# A nanobody at the surface of a bacterial hydrolase

The starting design is a 122-residue nanobody whose three binding loops and framework all meet the target, a bacterial hydrolase. Every structure and outcome here is a computer prediction, untested by experiment.

Target: MKPKKYKMTCPCCGYICRSDSPKGHFNTCEICFWEDDPIQSEDPNYSGGANDISLKDAQRNFNLFGACNKEFLKFVRPVNELDIRDPEWNYFKD

Starting design: QVQLAESGGGLVQAGGSLRLSCAASGRTDDLVRIGWFRQAPGKERDFVAGILLDTGNKYYADSVKGRFTITRDNYKNTLYLQMDSLKPEDTAVYYCKGRRYLGEDGSIYDVWGQGTLVTVSS

The two are predicted to dock like this:
């Protein structure tokens, strides 16, 4: 069963995916494996949420090796030509 | 497919303890992570604690560190949340969630349980 109810931009990798729940409900991104924790989205430096690392660090990790955290490398999938990156999404800098 | 069932909720006085259980059934070999979340009345669902099944690494929200402990029964496919030094702000419906990697159709999806109510009276 694969419900496709919502189009959601992953806060970590910026790619648009479909989800059975709205933004901020801990959906797992299939590209980078980020879990959409609303506290971590609101405070990108906060590391005490669902993802064990901050959103800022996860974005850096995705840019470096294609996953929000290296422990998920065996589960993620590469970006392909059908994936759409949200043009309004922004990468956090220091 | 995987199913998660929470139990162990109830009414407890502040300072007290409860142990929640999350029983996993069905095709559990594909679970990557199991976690506890909670939703207080009128609030968004928050992360509480989780475990990465591959490594056994445990993660806790700052609000529960030192008070809550996750444990896993390797033989019963059951995750426990031991909740000590409970406070009224811990009152919430507690949910178990599994993050599943499903290789057979190449998709990933999350599985939620139905929830168990914890009420902490002052």
């Amino acid at each position: 069963m694969k419900p496709k109810k919502y189009k959601m931009t992953c806060p970590c990798c910026g790619y648009i995916c479909r989800s059975d729940s709205p933004k901020g409900h801990f959906n797992t991104c299939e590209i980078c494996f980020w879990e959409d924790d609303p506290i971590q989205s609101e405070d990108p430096n906060y590391s005490g949420g669902a993802n064990d690392i901050s959103l800022k660090d996860a974005q850096r990790n995705f840019n470096l090796f294609g996953a929000c955290n290296k422990e998920f490398l065996k589960f993620v999938r590469p970006v392909n030509e059908l994936d759409i990156r949200d043009p309004e999404w922004n990468y956090f800098k220091d | 497919q995987v199913q998660l069932a929470e139990s162990g909720g109830g009414l407890v006085q502040a300072g007290g303890s409860l142990r929640l259980s999350c029983a996993a059934s069905g095709r559990t070999d594909d679970l990557v992570r199991i976690g506890w979340f909670r939703q207080a009345p009128g609030k968004e669902r928050d992360f509480v604690a989780g475990i990465l099944l591959d490594t056994g690494n445990k993660y806790y929200a700052d609000s529960v560190k030192g008070r809550f402990t996750i444990t896993r029964d390797n033989y019963k496919n059951t995750l426990y949340l031991q909740m000590d030094s409970l406070k009224p702000e811990d009152t919430a419906v507690y949910y178990c969630k599994g993050r599943r990697y499903l290789g057979e159709d190449g998709s990933i999806y999350d599985v939620w349980g139905q929830g168990t109510l914890v009420t902490v009276s002052s």

Numbering runs sequentially along each chain, without an antibody scheme. Residues are the nanobody's unless marked as the target's.

Arg33, Lys97 and Arg99 form salt bridges with target Glu35. Framework residues lie against target Phe26, while CDR2 reaches target Glu71 and Lys74. Each variant is compared with the parent sequence, the best design so far.

## Around target Glu35 and Phe75

Variant 1 has tryptophan in place of Val32, which touches target Phe75, and glutamate in place of Arg99, which contacts target Thr28, Phe33 and Glu35. Is the effect on affinity positive, negative or null?

Prediction: Strongly negative. No reliable complex emerges. Glutamate probably repels target Glu35, and tryptophan may crowd its neighbours.

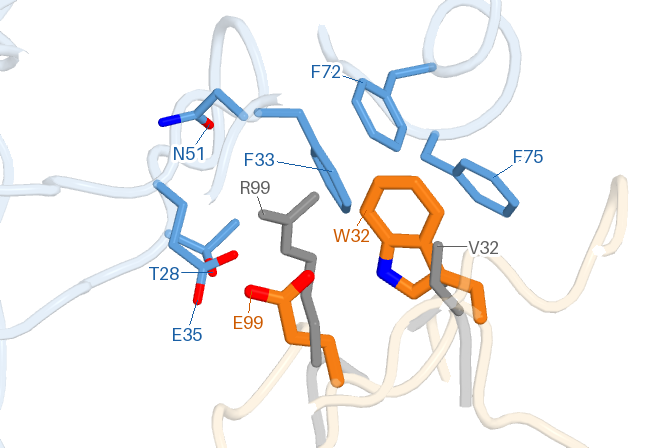
Trp32 and Glu99 (orange) overlay the old side chains (gray) in the parent's pose, near target Glu35 and Phe75 (blue). These views use one predicted model apiece and draw its polar contacts as dashes; the description keeps to bonds found in a majority of the models.

Variant 2 has aspartate in place of Arg33, which bonds to target Glu35 and the Ala50 backbone, and histidine in place of Tyr101, which touches target Phe75. How does affinity change?

Prediction: It falls sharply, and the binding position becomes uncertain. Charge reversal beside target Glu35 is a plausible cause.

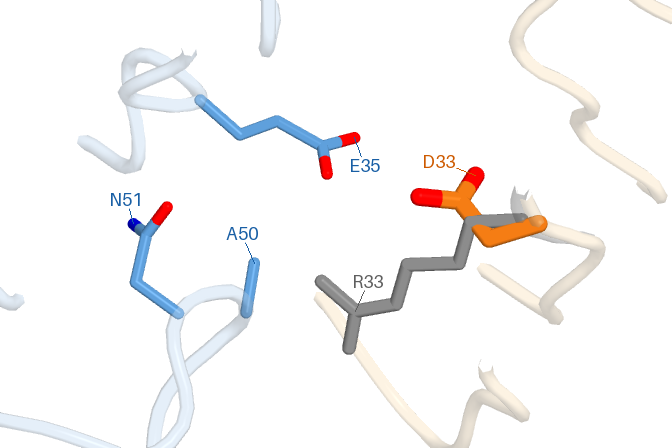
Aspartate in place of Arg33, overlaid on the parent's pose near target Glu35 and Ala50.

Variant 3 has phenylalanine in place of the same Arg33 and glutamate in place of Tyr101. What happens to complex formation?

Prediction: It is strongly disfavoured, with no dependable arrangement. Phenylalanine cannot form a salt bridge, and glutamate likely suits target Phe75 poorly.

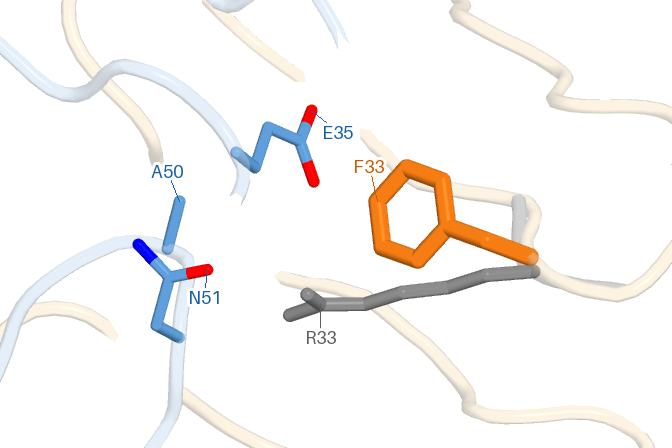
Phenylalanine in place of Arg33, overlaid on the parent's pose near target Glu35 and Ala50.

## CDR2 and the interface edges

Variant 4 has glutamate in place of Asp54, the partner of target Lys74, and serine in place of Thr55, which has no lasting contact. Is this neutral for binding?

Prediction: No, it is beneficial, and this becomes the parent sequence. Glu54 keeps the salt bridge and touches target Glu71, to which Ser55 hydrogen-bonds. These additions may outweigh losses elsewhere, including Arg99's salt bridge.

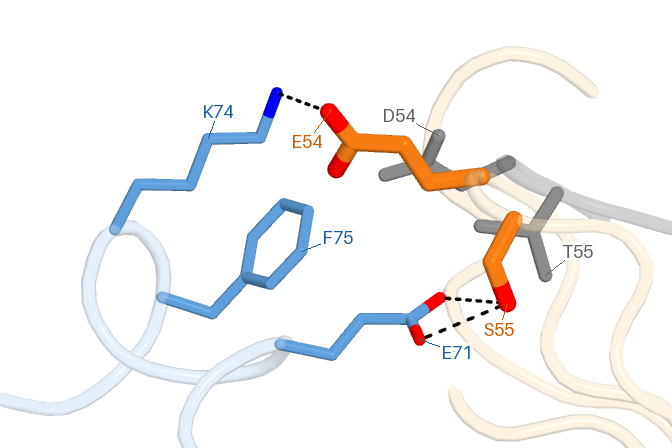
Glu54 and Ser55 in place of aspartate and threonine, beside target Glu71 and Lys74.

Variant 5 has asparagine in place of Leu52, which touches target Asp52, Glu71 and Phe72, and histidine in place of Tyr59, which lies along target Ala50 to Asp52. Which way does affinity move?

Prediction: The effect is about null, so the parent stays. Asn52 trades packing for a hydrogen bond to target Glu71, perhaps an even exchange. His59 preserves tyrosine's bond to the target Ala50 backbone.

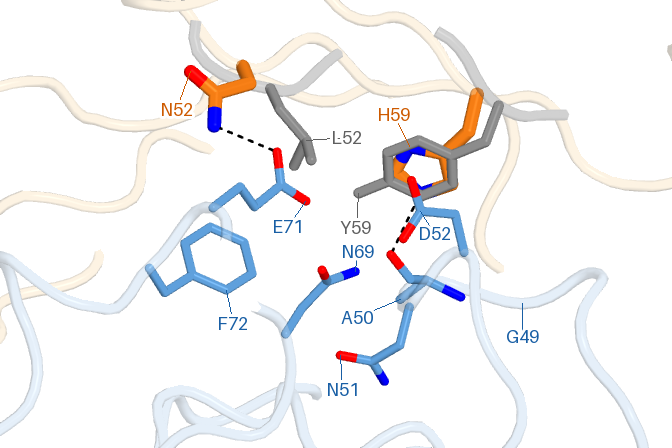
Asn52 and His59 in place of leucine and tyrosine, near target Ala50 and Glu71.

Variant 6 has isoleucine in place of that Leu52 and glutamate in place of Asp110, which hydrogen-bonds to target Thr28. How does affinity change?

Prediction: It rises, and both replacements carry forward. Ile52 rests against target Glu71 and Phe72, Glu110 keeps its bonds and reaches target Asn27, and Asn57 gains a bond to target Glu71. A closer fit at either site could explain it.

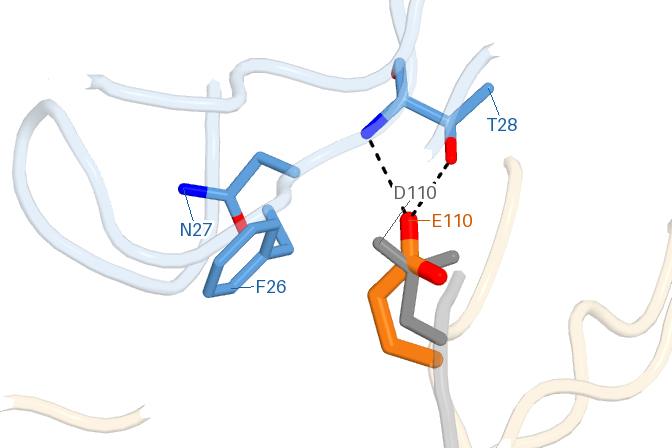
Glutamate in place of Asp110, beside target Asn27 and Thr28.

Variant 7 has asparagine in place of Tyr59, on the target's Ala50 loop, and tryptophan in place of Tyr109, which touches target Met1. What happens to complex formation?

Prediction: It is disfavoured. Asn59 bonds to the target Gly49 and Ala50 backbone but covers less of the loop, and Trp109 makes no lasting contact. Lost packing may be the cost.

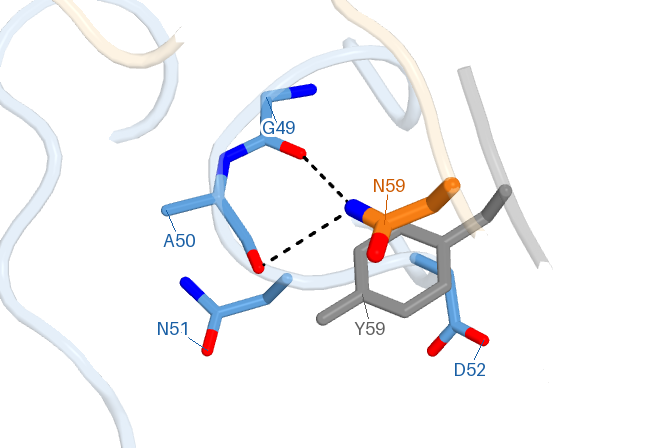
Asparagine in place of Tyr59, near target Gly49, Ala50 and Asp52.

Variant 8 has valine in place of the same Tyr59 and threonine in place of Tyr101, the neighbour of target Phe75. Is this neutral for binding?

Prediction: No, it is highly detrimental. Val59 touches only target Asp52, losing the backbone bond, while Thr101 still meets target Phe75. Both side chains may be too small.

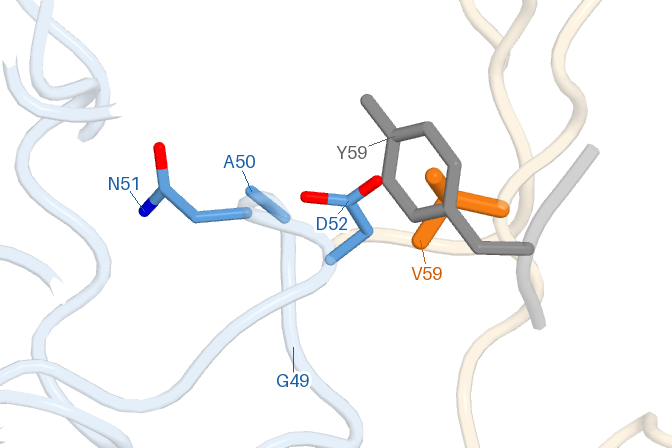
Valine in place of Tyr59, near target Ala50 and Asp52.

Variant 9 has tyrosine in place of Ile52, against target Glu71 and Phe72, and serine in place of Asn57, which hydrogen-bonds to target Asp52 and Glu71. Is the effect on affinity positive, negative or null?

Prediction: Negative. Tyr52 adds bonds to target Asn69 and the Asn51 backbone, but Ser57 only grazes target Glu71. Asparagine's lost bonds may matter more.

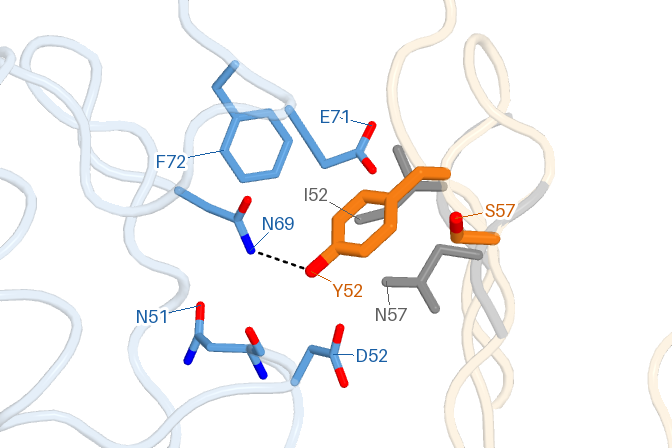
Tyr52 and Ser57 in place of isoleucine and asparagine, near target Asp52, Asn69 and Glu71.

## Around target Phe33 and Phe72

Variant 10 has tyrosine in place of Arg99, which contacts target Thr28, Phe33 and Glu35, and threonine in place of Leu102, which has no regular partner. How does affinity change?

Prediction: It drops steeply, with no trustworthy docking. A rigid ring may not fit at 99, though Thr102 could also disturb the loop.

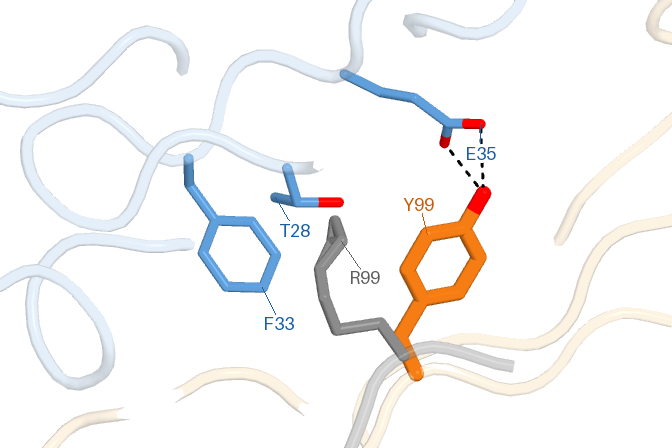
Tyrosine in place of Arg99, overlaid on the parent's pose near target Thr28, Phe33 and Glu35.

Variant 11 has lysine in place of Arg33, which contacts target Phe33, Glu35 and Phe72, and threonine in place of that same Arg99. What happens to complex formation?

Prediction: It is favoured, giving a new parent sequence. Lys33 keeps the salt bridge to target Glu35, and Thr99 nestles against target Thr28 and Phe33. With Lys97 also present, a third positive charge appears dispensable, and smaller residues may ease crowding.

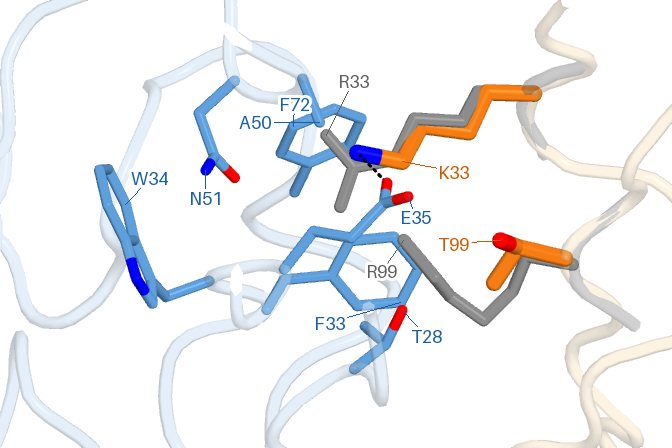
Lys33 and Thr99 in place of two arginines, around target Thr28, Phe33 and Glu35.

Variant 12 has isoleucine in place of Val32, which touches target Phe33, Phe72 and Phe75, and tyrosine in place of Lys33, a partner of target Glu35. Is this neutral for binding?

Prediction: No, it is severely detrimental, leaving no credible complex. Losing the positive charge at 33 again looks costly, although isoleucine may contribute.

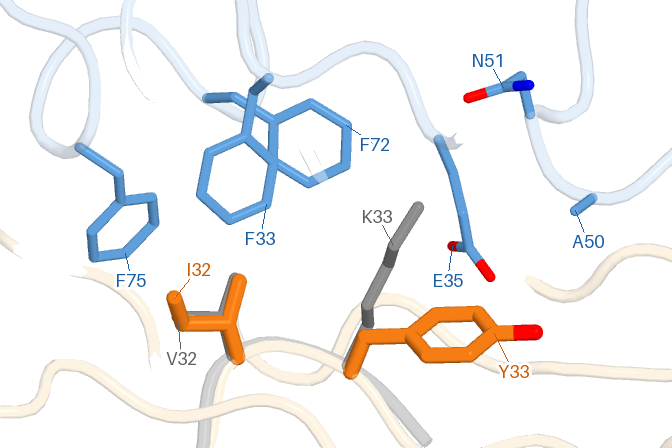
Ile32 and Tyr33 in place of valine and lysine, overlaid on the parent's pose near target Glu35 and Phe72.

Variant 13 has histidine in place of Glu54, paired with target Lys74, and leucine in place of Tyr101, against target Phe75. Is the effect on affinity positive, negative or null?

Prediction: Essentially null, so the parent stays. His54 bonds to the target Glu71 backbone and leans on target Lys74 and Phe75, while Leu101 touches target Phe33 and Phe75. Extra packing may offset the lost salt bridge.

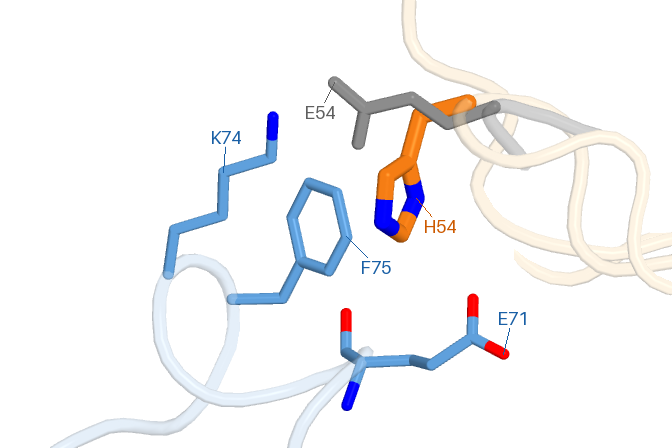
Histidine in place of Glu54, beside target Glu71, Lys74 and Phe75.

## Along the target's Phe26 strand

Variant 14 has proline in place of Lys97, which bonds to target Glu35 and the Phe26 backbone, and arginine in place of Glu110, which bonds to target Thr28. How does affinity change?

Prediction: It falls. Pro97 loses touch with the target. Arg110 takes over both of lysine's partners but abandons target Thr28, so the compensation seems incomplete.

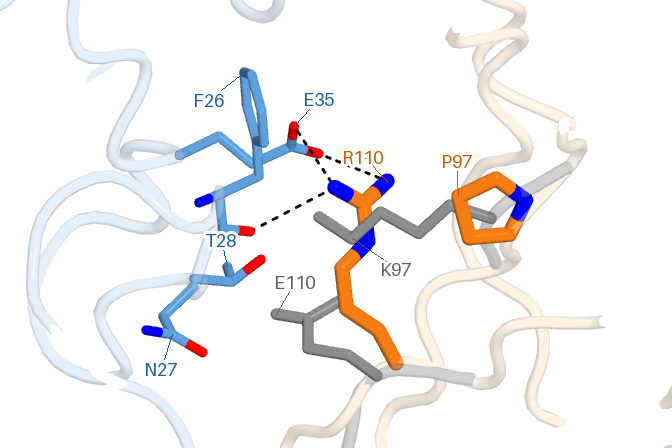
Pro97 and Arg110 in place of lysine and glutamate, near target Phe26, Thr28 and Glu35.

Variant 15 has valine in place of Ile108, which contacts target Lys4, Thr28, Glu30 and Phe33, and aspartate in place of Glu110, on target Thr28. What happens to complex formation?

Prediction: It is largely unaffected, and the parent stays. Both shorter residues keep their contacts, suggesting some freedom in length.

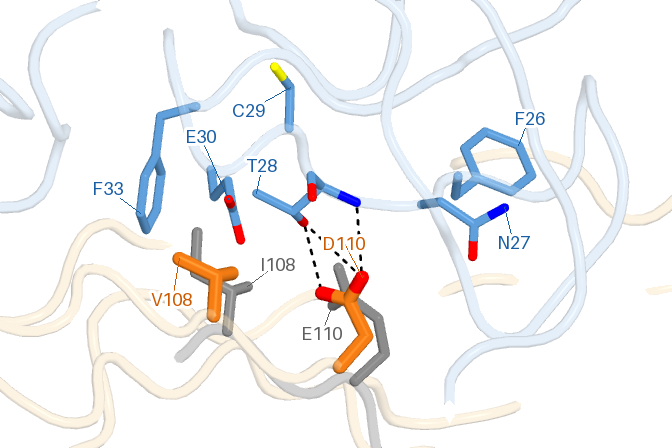
Val108 and Asp110 in place of isoleucine and glutamate, near target Thr28, Glu30 and Phe33.

Variant 16 has tryptophan in place of Lys97, the partner of target Phe26 and Glu35, and leucine in place of Tyr101, against target Phe75. Is this neutral for binding?

Prediction: No, it is very detrimental, and the nanobody finds no convincing position. Leu101 was tolerated in variant 13, pointing to bulky, uncharged Trp97 as the likelier cause.

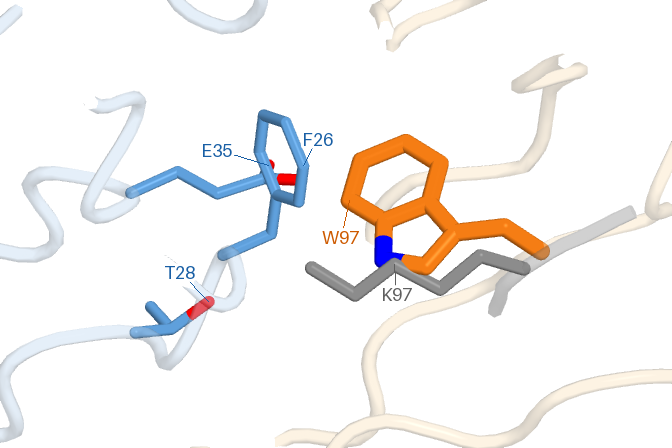
Tryptophan in place of Lys97, overlaid on the parent's pose near target Phe26 and Glu35.

## What this target wants

The best design is variant 11, carrying Lys33, Ile52, Glu54, Ser55, Thr99 and Glu110. Its interface is confidently modelled, and its predicted binding is far better than the starting design's.

Final design: QVQLAESGGGLVQAGGSLRLSCAASGRTDDLVKIGWFRQAPGKERDFVAGIILESGNKYYADSVKGRFTITRDNYKNTLYLQMDSLKPEDTAVYYCKGTRYLGEDGSIYEVWGQGTLVTVSS

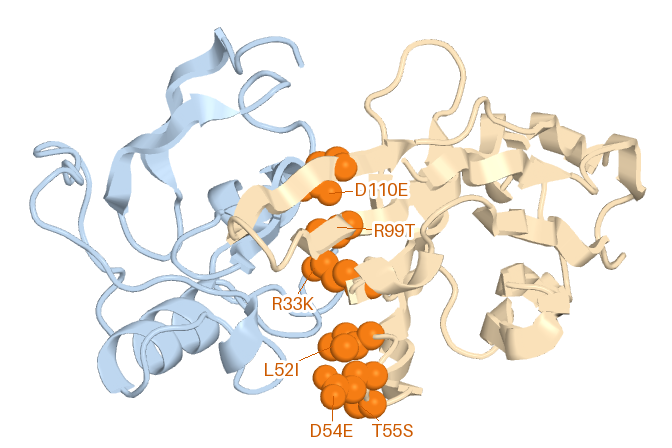
The final complex, with the target pale blue, the nanobody pale orange and side chains changed from the start as orange spheres.

The predictions favour positive side chains at 33 and 97 facing target Glu35, with compact threonine at 99 and an acidic residue at 110 bonding to target Thr28. Val32 and tyrosine or leucine at 101 cover the target's phenylalanines, helped by Ile108, while Phe37 and Trp112 meet target Phe26. In CDR2, they favour Ile52 for packing, Glu54 near target Lys74, hydrogen-bonding Ser55 and Asn57, and a polar ring at 59.

Because replacements came in pairs, individual effects remain inferences. The predictions argue against acidic or aromatic residues at 33 and 99, removing Lys97, and small side chains at 59.